Mutating a minibinder against a DUF177 protein

The target, a DUF177 domain-containing protein from Acidobacteriota: MIIELANIGPRPKAIDLIVRADDIDLDVDGTELKADVQFSGETVREDGKAHVRGTITAALTIDCTRCLEPIGESIEIAFDDIFVDPADAPSETEIAVDVEALDESIAEDGQVDLINVIREQILLALPEQRFCREDCKGLCPKCGSNRNLIDCKCEENEIDPRWAALKNFR

The starting 65-residue binder: QLSEEEVREKFKEEYGEEGMSFEEAVRFGRSIGAPPKNVQKIVRAIKRGISEESFLELIRRLRRQ

Modelled complex:
């Protein structure tokens, strides 16, 4: 969905959008959208500034960092971004001395790609690590078994990274 | 927390001739220890094509906050 910057006026315009999961590629290993993404928000020009703001609701799976079991995660992201035309964007030198200039986004070609904005907000909200439980035992380095589910009797200490495929840890 | 020279070295390694994708820039901003509120600013600066010297000045200013 493309929003023309020039069409953002002082009267708020409501936007309700469902983005198909297939139309958003997060491109993050071990993370997938479980459902279509919902956006509820508005565009409005306040004090001469073009705002795109609202709430994103997304359901994801994120692989546990230790045992790789998928964890269901629901996120709700509130954002309010100000978009400016490239001609009004601060220079490299201005950015280096005024960090608040980086609170604004650039509307390339005077356009806001809302699906891309949604994708970017989701990527910014993802955790660096996710554990299925605080004391996750992880995978057995020898047989790849999920040690939270079974007590394998493998010999100590050598890790073979090729064992992640055992079905019983699902 | 990484020193300014460590940040410079990581920036040289990651930025390259092709720049960074959005996701790469997010990982980079996190890898230099930026708090979440500053990661988006760092990503915006990288995607706008910031030079190495201007980037180091930006990091100095963000760290004073």
């Amino acid at each position: 969905m493309i929003i023309e910057l020039a069409n953002i006026g002082p009267r708020p315009k409501a936007i309700d959008l469902i983005v198909r999961a297939d139309d958003i590629d997060l491109d993050v290993d071990g993370t997938e959208l479980k459902a279509d993404v919902q956006f509820s928000g508005e565009t409005v020009r306040e004090d001469g500034k073009a705002h795109v703001r609202g709430t994103i609701t997304a359901a994801l799976t994120i692989d546990c960092t230790r045992c790789l079991e998928p964890i269901g995660e629901s996120i709700e992201i509130a954002f309010d971004d100000i978009f400016v035309d490239p001609a009004d964007a601060p220079s490299e030198t201005e950015i280096a001395v005024d960090v608040e200039a980086l609170d604004e986004s650039i509307a390339e070609d005077g356009q806001v790609d809302l699906i891309n904005v949604i994708r970017e907000q989701i990527l910014l909200a993802l955790p660096e690590q996710r554990f299925c439980r605080e004391d996750c035992k992880g995978l057995c380095p020898k047989c790849g078994s999920n040690r939270n589910l079974i007590d394998c009797k493998c010999e100590e200490n050598e890790i073979d990274p090729r064992w992640a495929a055992l079905k019983n840890f699902r | 927390q990484l020193s300014e020279e460590e940040v410079r070295e990581k920036f040289k390694e990651e930025y390259g001739e092709e720049g960074m994708s959005f996701e790469e820039a997010v990982r980079f901003g996190r890898s230099i220890g930026a708090p979440p509120k500053n990661v988006q600013k760092i990503v915006r600066a990288i995607k706008r094509g910031i030079s190495e010297e201007s980037f180091l000045e930006l990091i100095r200013r963000l760290r004073r906050q």

The site had two sides. The binder's second helix lay against target Leu123, Leu124 and nearby loops, while its third and fourth helices met the stretch from Glu92 to Ile106. All structures and binding verdicts here were computed, not measured. Each mutant was made from, and compared with, the best design so far, the incumbent.

1. The first mutant had proline in place of binder Val26, which grazed target Leu123 and Leu124, and isoleucine in place of Leu62, which rested on Val99. The modelled interaction got much weaker. Pro26 touched Leu124, but binder Phe22 lost that contact, and Ile62 hardly reached Val99. Proline may have strained the helix.

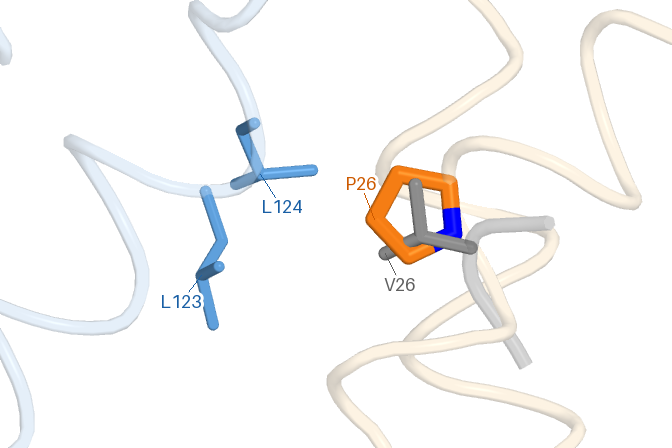
Proline in place of Val26 near Leu123 and Leu124, with old side chain gray, new orange and target residues blue. Only one of the repeated predictions is pictured each time, with dashes for its possible hydrogen bonds; the text follows the consensus of the predictions, so the two can differ.

2. Tryptophan replaced Phe22, which lay against target Glu120, Leu123 and Leu124; phenylalanine replaced Arg30, hydrogen-bonded to the Leu124 and Leu126 backbone; and valine replaced Lys41, salt-bridged to Asp103. Binding became far less likely, by the model. No reliable pose emerged, perhaps because several anchors went at once.

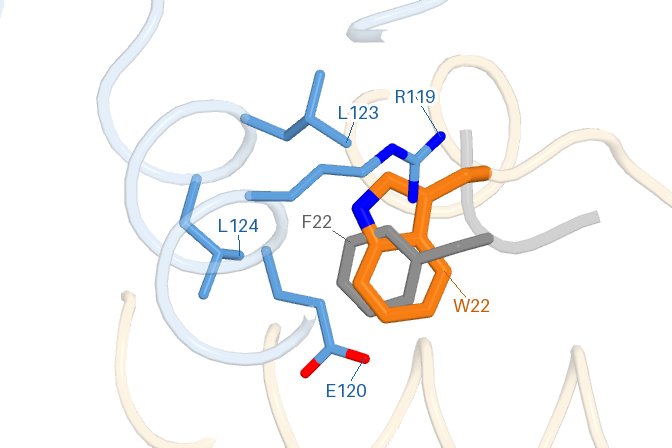
Tryptophan in place of Phe22, near target Glu120, Leu123 and Leu124.

3. Next came aspartate in place of Glu4, which had no steady contact, and glutamate in place of Ser54, hydrogen-bonded to target Glu92. The pair was expected to hurt. Glu54 turned to Ala96, and binder Ser51 also lost its bonds to Glu92, possibly through repulsion between the glutamates.

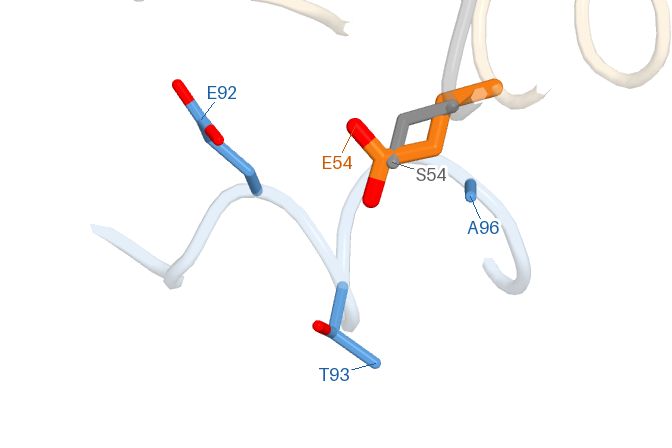
Glutamate in place of Ser54, near target Glu92 and Ala96.

4. Glutamate took the place of Leu58, which sat on target Val99 and Leu102, and tyrosine that of Arg61, bonded to the Ala96 backbone. This was predicted to be very harmful. Glu58 shifted to Ile95 and Ala96, and Tyr61 met Val99, which binder Leu62 lost. A charge probably suited this greasy patch poorly.

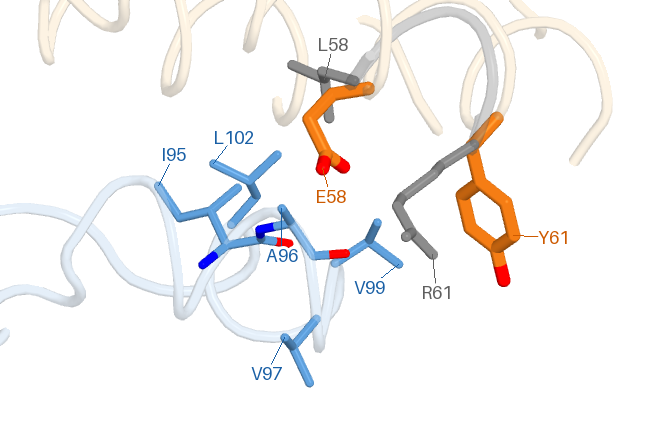
Glutamate and tyrosine in place of Leu58 and Arg61, near target Ala96, Val99 and Leu102.

5. This mutant carried leucine in place of Gln40, on target Leu124; threonine in place of Ser51, bonded to Glu92; and glutamate in place of Leu62, on Val99. The modelled interaction weakened sharply. Leu40 kept its contact, but Thr51 lost the backbone bond and Glu62 only brushed Val99. Either loss could have mattered.

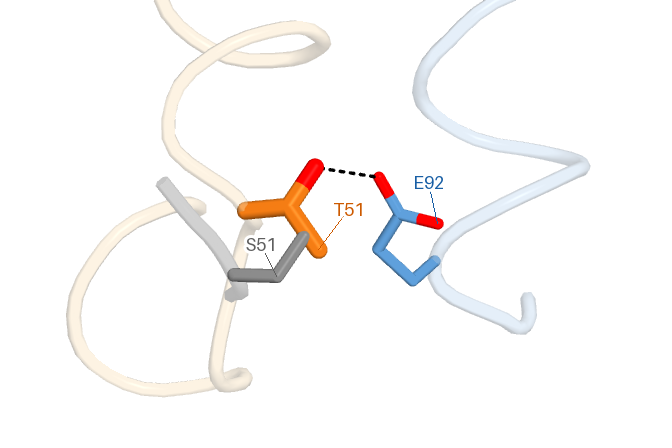
Threonine in place of Ser51, beside target Glu92.

6. Aspartate replaced Glu23, near target Asp27; leucine replaced Val26, at the edge of Leu123; and proline replaced Arg61, bonded to Ala96. The set was predicted to be harmless, and the incumbent stayed. Asp23, still near Asp27, formed a salt bridge with Arg119, and Leu26 settled on Leu123. These gains may have offset the bond lost at position 61.

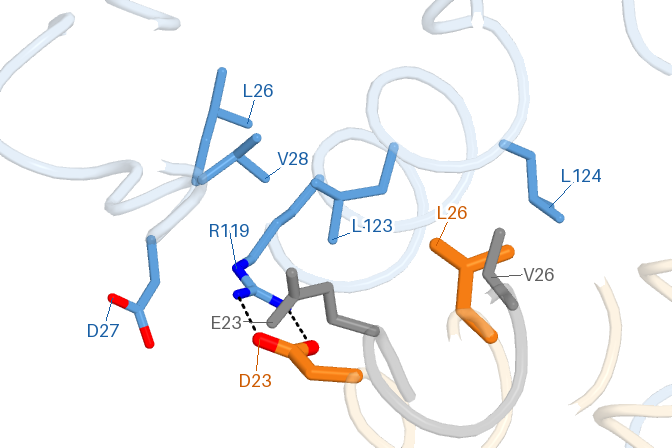
Aspartate and leucine in place of Glu23 and Val26, near target Asp27, Arg119 and Leu123.

7. Glutamine stood in place of Arg30, which held the target's Leu124 and Leu126 backbone; histidine in place of Arg48, on Leu102, Glu104 and Ile106; and isoleucine in place of Glu57, on Ala96. By the model, this mutant was less likely to bind. Gln30 and Ile57 made only glancing contact, and His48 moved to Pro90 and Ile95. Shorter side chains apparently lacked the arginines' reach.

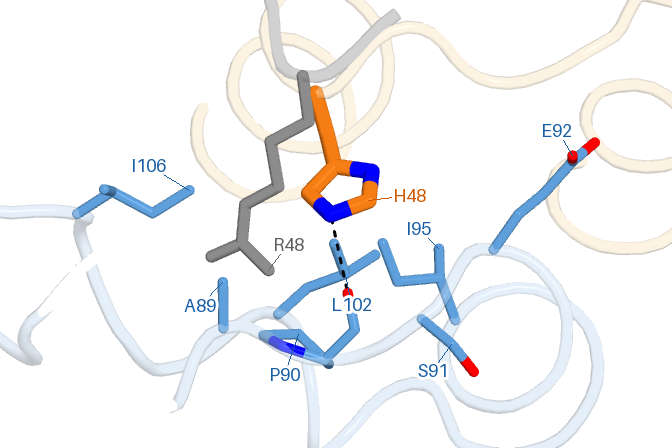
Histidine in place of Arg48, among target Pro90, Ile95, Leu102 and Ile106.

8. Alanine replaced Arg30, with its bonds to the target backbone; tyrosine replaced Gln40, on Leu124; and glutamate replaced Ser54, on Glu92. The mutations were expected to hurt badly. The model found no dependable pose, so blame could not be assigned, though alanine could not have supplied arginine's bonds.

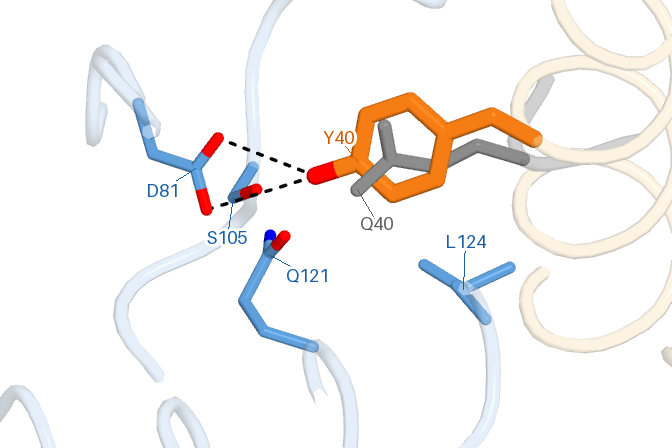
Tyrosine in place of Gln40, near target Asp81 and Leu124.

9. Arginine went in place of Phe22, on target Leu123 and Leu124; tryptophan in place of Glu23, near Asp27; and arginine in place of Ile50, which skimmed Glu92 and Ile95. A much weaker modelled interaction followed. Arg22 and Arg50 made salt bridges with Glu120 and Glu92, and Trp23 covered Val28, Leu123 and Leu126. Losing the phenyl ring, and putting a positive charge beside target Arg119, may have outweighed all this.

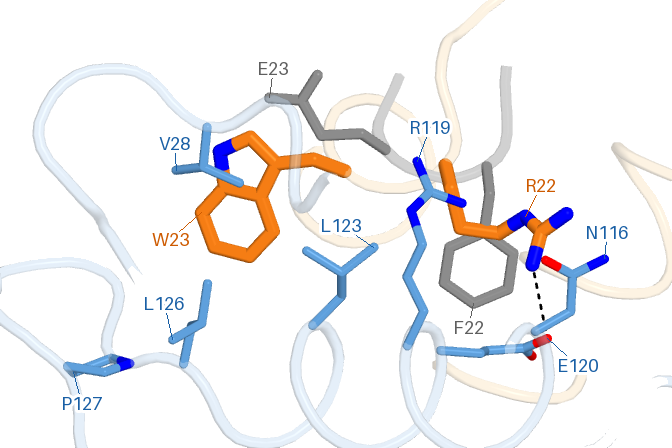
Arginine and tryptophan in place of Phe22 and Glu23, near target Val28, Arg119, Glu120 and Leu123.

10. Glutamate replaced both Gln40, on target Leu124, and Ser54, bonded to Glu92. Predicted binding was about unchanged, and the incumbent remained. Glu40 kept Leu124 despite nearby Asp81. Binder Ser51 again lost its bonds, but this time Glu54 touched Glu92 and bonded to Thr93, which perhaps compensated.

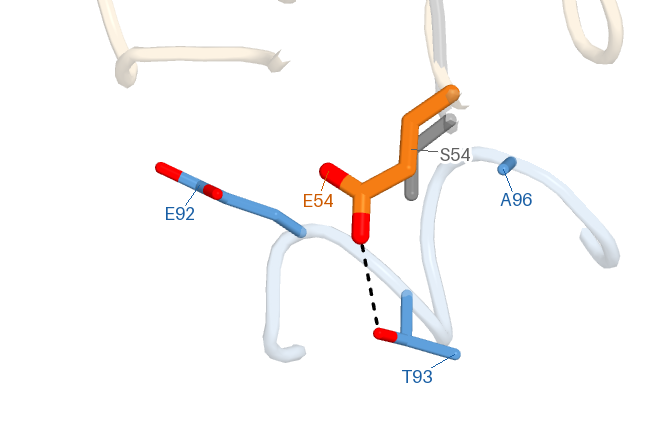
Glutamate in place of Ser54, near target Glu92, Thr93 and Ala96.

11. Lysine took the place of Phe22, on target Leu123 and Leu124, and of Ile50, close to Glu92, while tyrosine replaced Val26, which skirted the same leucines. The prediction was strongly harmful. No trustworthy pose remained; a charge facing the leucines was one plausible cause.

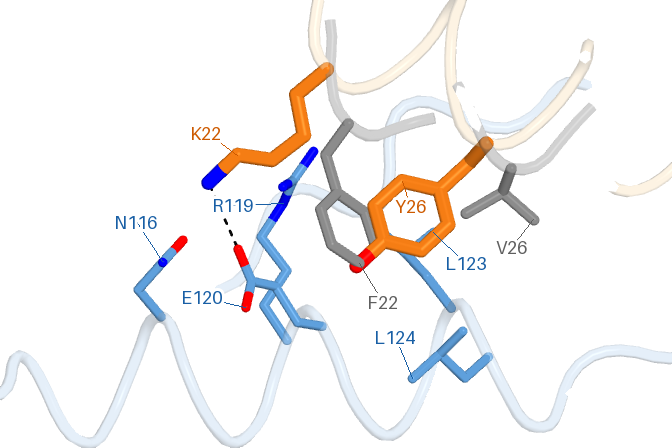
Lysine and tyrosine in place of Phe22 and Val26, near target Glu120, Leu123 and Leu124.

12. Leucine replaced Phe22, on target Glu120, Leu123 and Leu124; methionine replaced Gln40, also on Leu124; and glutamate replaced Ser51, bonded to Glu92. The model made binding much less likely. Met40 held Leu124, but Leu22 fell short of it. Glu51 kept only its backbone bond, and binder Ser54 lost its bond to Glu92. Both sides of the site seemed to suffer.

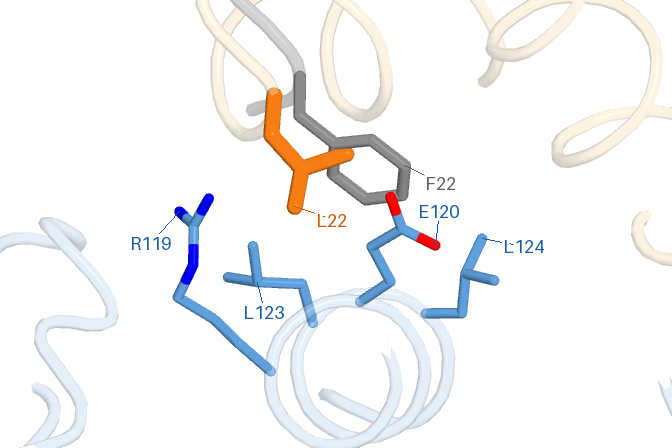
Leucine in place of Phe22, near target Glu120, Leu123 and Leu124.

13. Proline went in place of Glu23, near target Asp27, and alanine in place of Ser54, bonded to Glu92. The pair was predicted to be helpful, and this mutant became the incumbent. Pro23 nestled against Asp27, Val28 and Leu123, while Ala54 still touched Glu92. Trading charge repulsion for packing probably contributed, and proline is often tolerated near a helix's start, but neither mutation was tested alone.

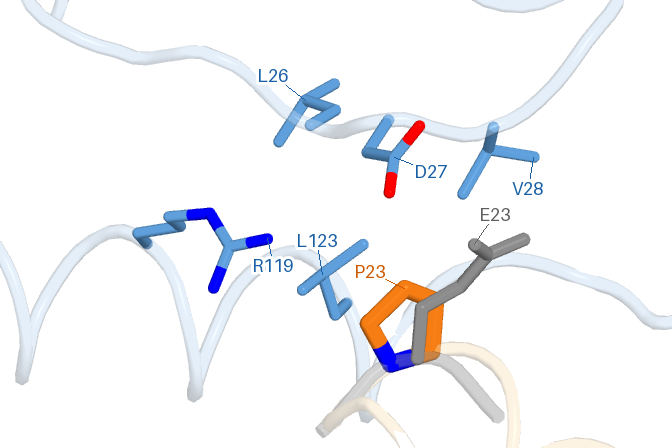
Proline in place of Glu23, near target Asp27, Val28 and Leu123.

14. Alanine replaced Gly29, which had no steady contact; isoleucine replaced Val39, which grazed target Leu124; and glutamate replaced Arg61, on Ala96 and Val97. The modelled interaction got stronger, and all three were carried forward in a new incumbent. Glu61 leaned on Val99, while Ala29 and Ile39 added no contacts. The contacts did not explain the gain; alanine may have steadied its helix.

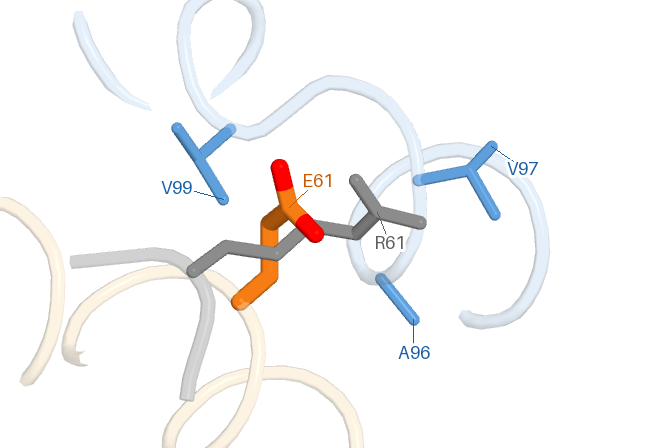
Glutamate in place of Arg61, near target Ala96, Val97 and Val99.

15. This mutant had isoleucine in place of Ala45, on target Leu102, and alanine in place of Leu62, on Val99. It was expected to hurt greatly. Ile45 added Ile95, but binder Arg44 lost its packing on Leu102, and Ala62 left the target. Crowding at one position or lost reach at the other could have been responsible.

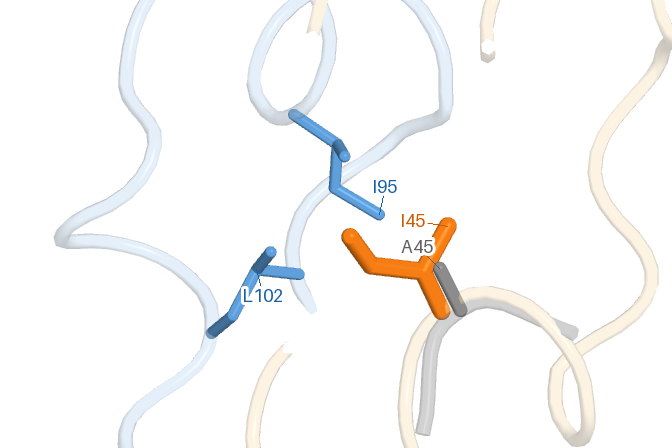
Isoleucine in place of Ala45, near target Ile95 and Leu102.

16. Asparagine replaced Val26 and Glu57, which lightly touched target Leu123 and Ala96 respectively, and serine returned in place of Ala54, on Glu92. The modelled interaction got weaker. Asn26 bonded to the Leu123 backbone and Ser54 to Glu92, but binder Pro23 lost Val28 and Arg30 lost Glu128. The new bonds apparently did not repay the lost packing.

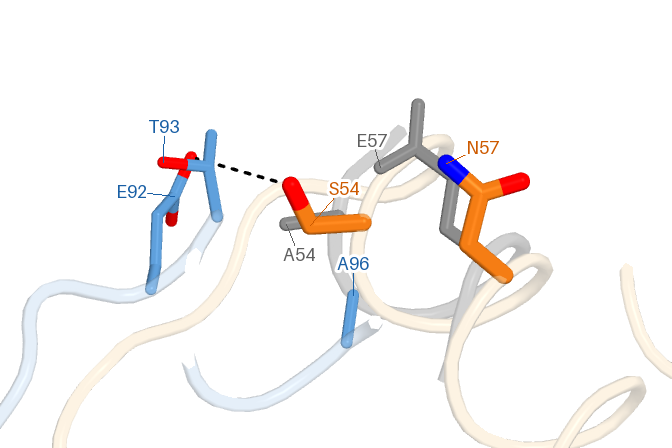
Serine and asparagine in place of Ala54 and Glu57, near target Glu92 and Ala96.

The best design was mutant 14, carrying Pro23, Ala29, Ile39, Ala54 and Glu61. Its interface was confidently modelled, and its predicted binding far exceeded the starting design's.

Its sequence: QLSEEEVREKFKEEYGEEGMSFPEAVRFARSIGAPPKNIQKIVRAIKRGISEEAFLELIRELRRQ

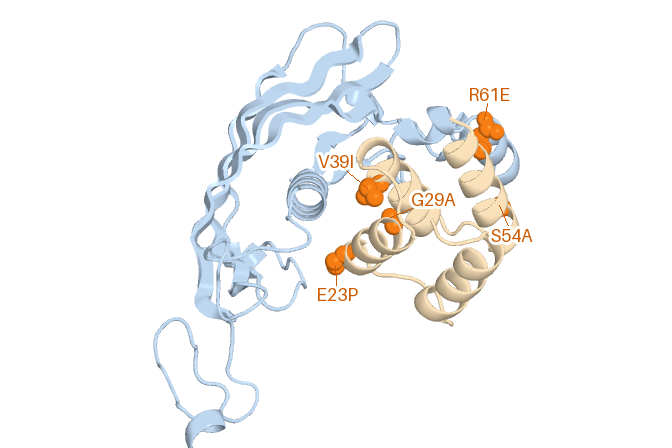
The final complex, with target pale blue, binder pale orange and mutated side chains as orange spheres.

What did this target want? Mutations always came in groups, so lessons about single positions remained inferences. On one side, the predictions favored binder Phe22 over target Leu123 and Leu124, uncharged Pro23 beside Asp27, and long Arg30 reaching the Leu126 backbone. On the other, they favored Leu58 and Leu62 over the Val99 and Leu102 patch, small Ala45, and Ser51 bonding to Glu92 with Ala54 alongside. Binder Lys41, Arg44 and Arg48 supplied long, positive side chains to the acidic rim of Asp81, Asp103 and Glu104, although Arg44 was never varied.

The predictions argued against replacing Phe22, Arg30, Ser51 or Leu62, even with similar residues, and against putting charges into the hydrophobic patches. Positions 40, 54 and 61 allowed more freedom, but new salt bridges or hydrogen bonds alone did not ensure stronger predicted binding.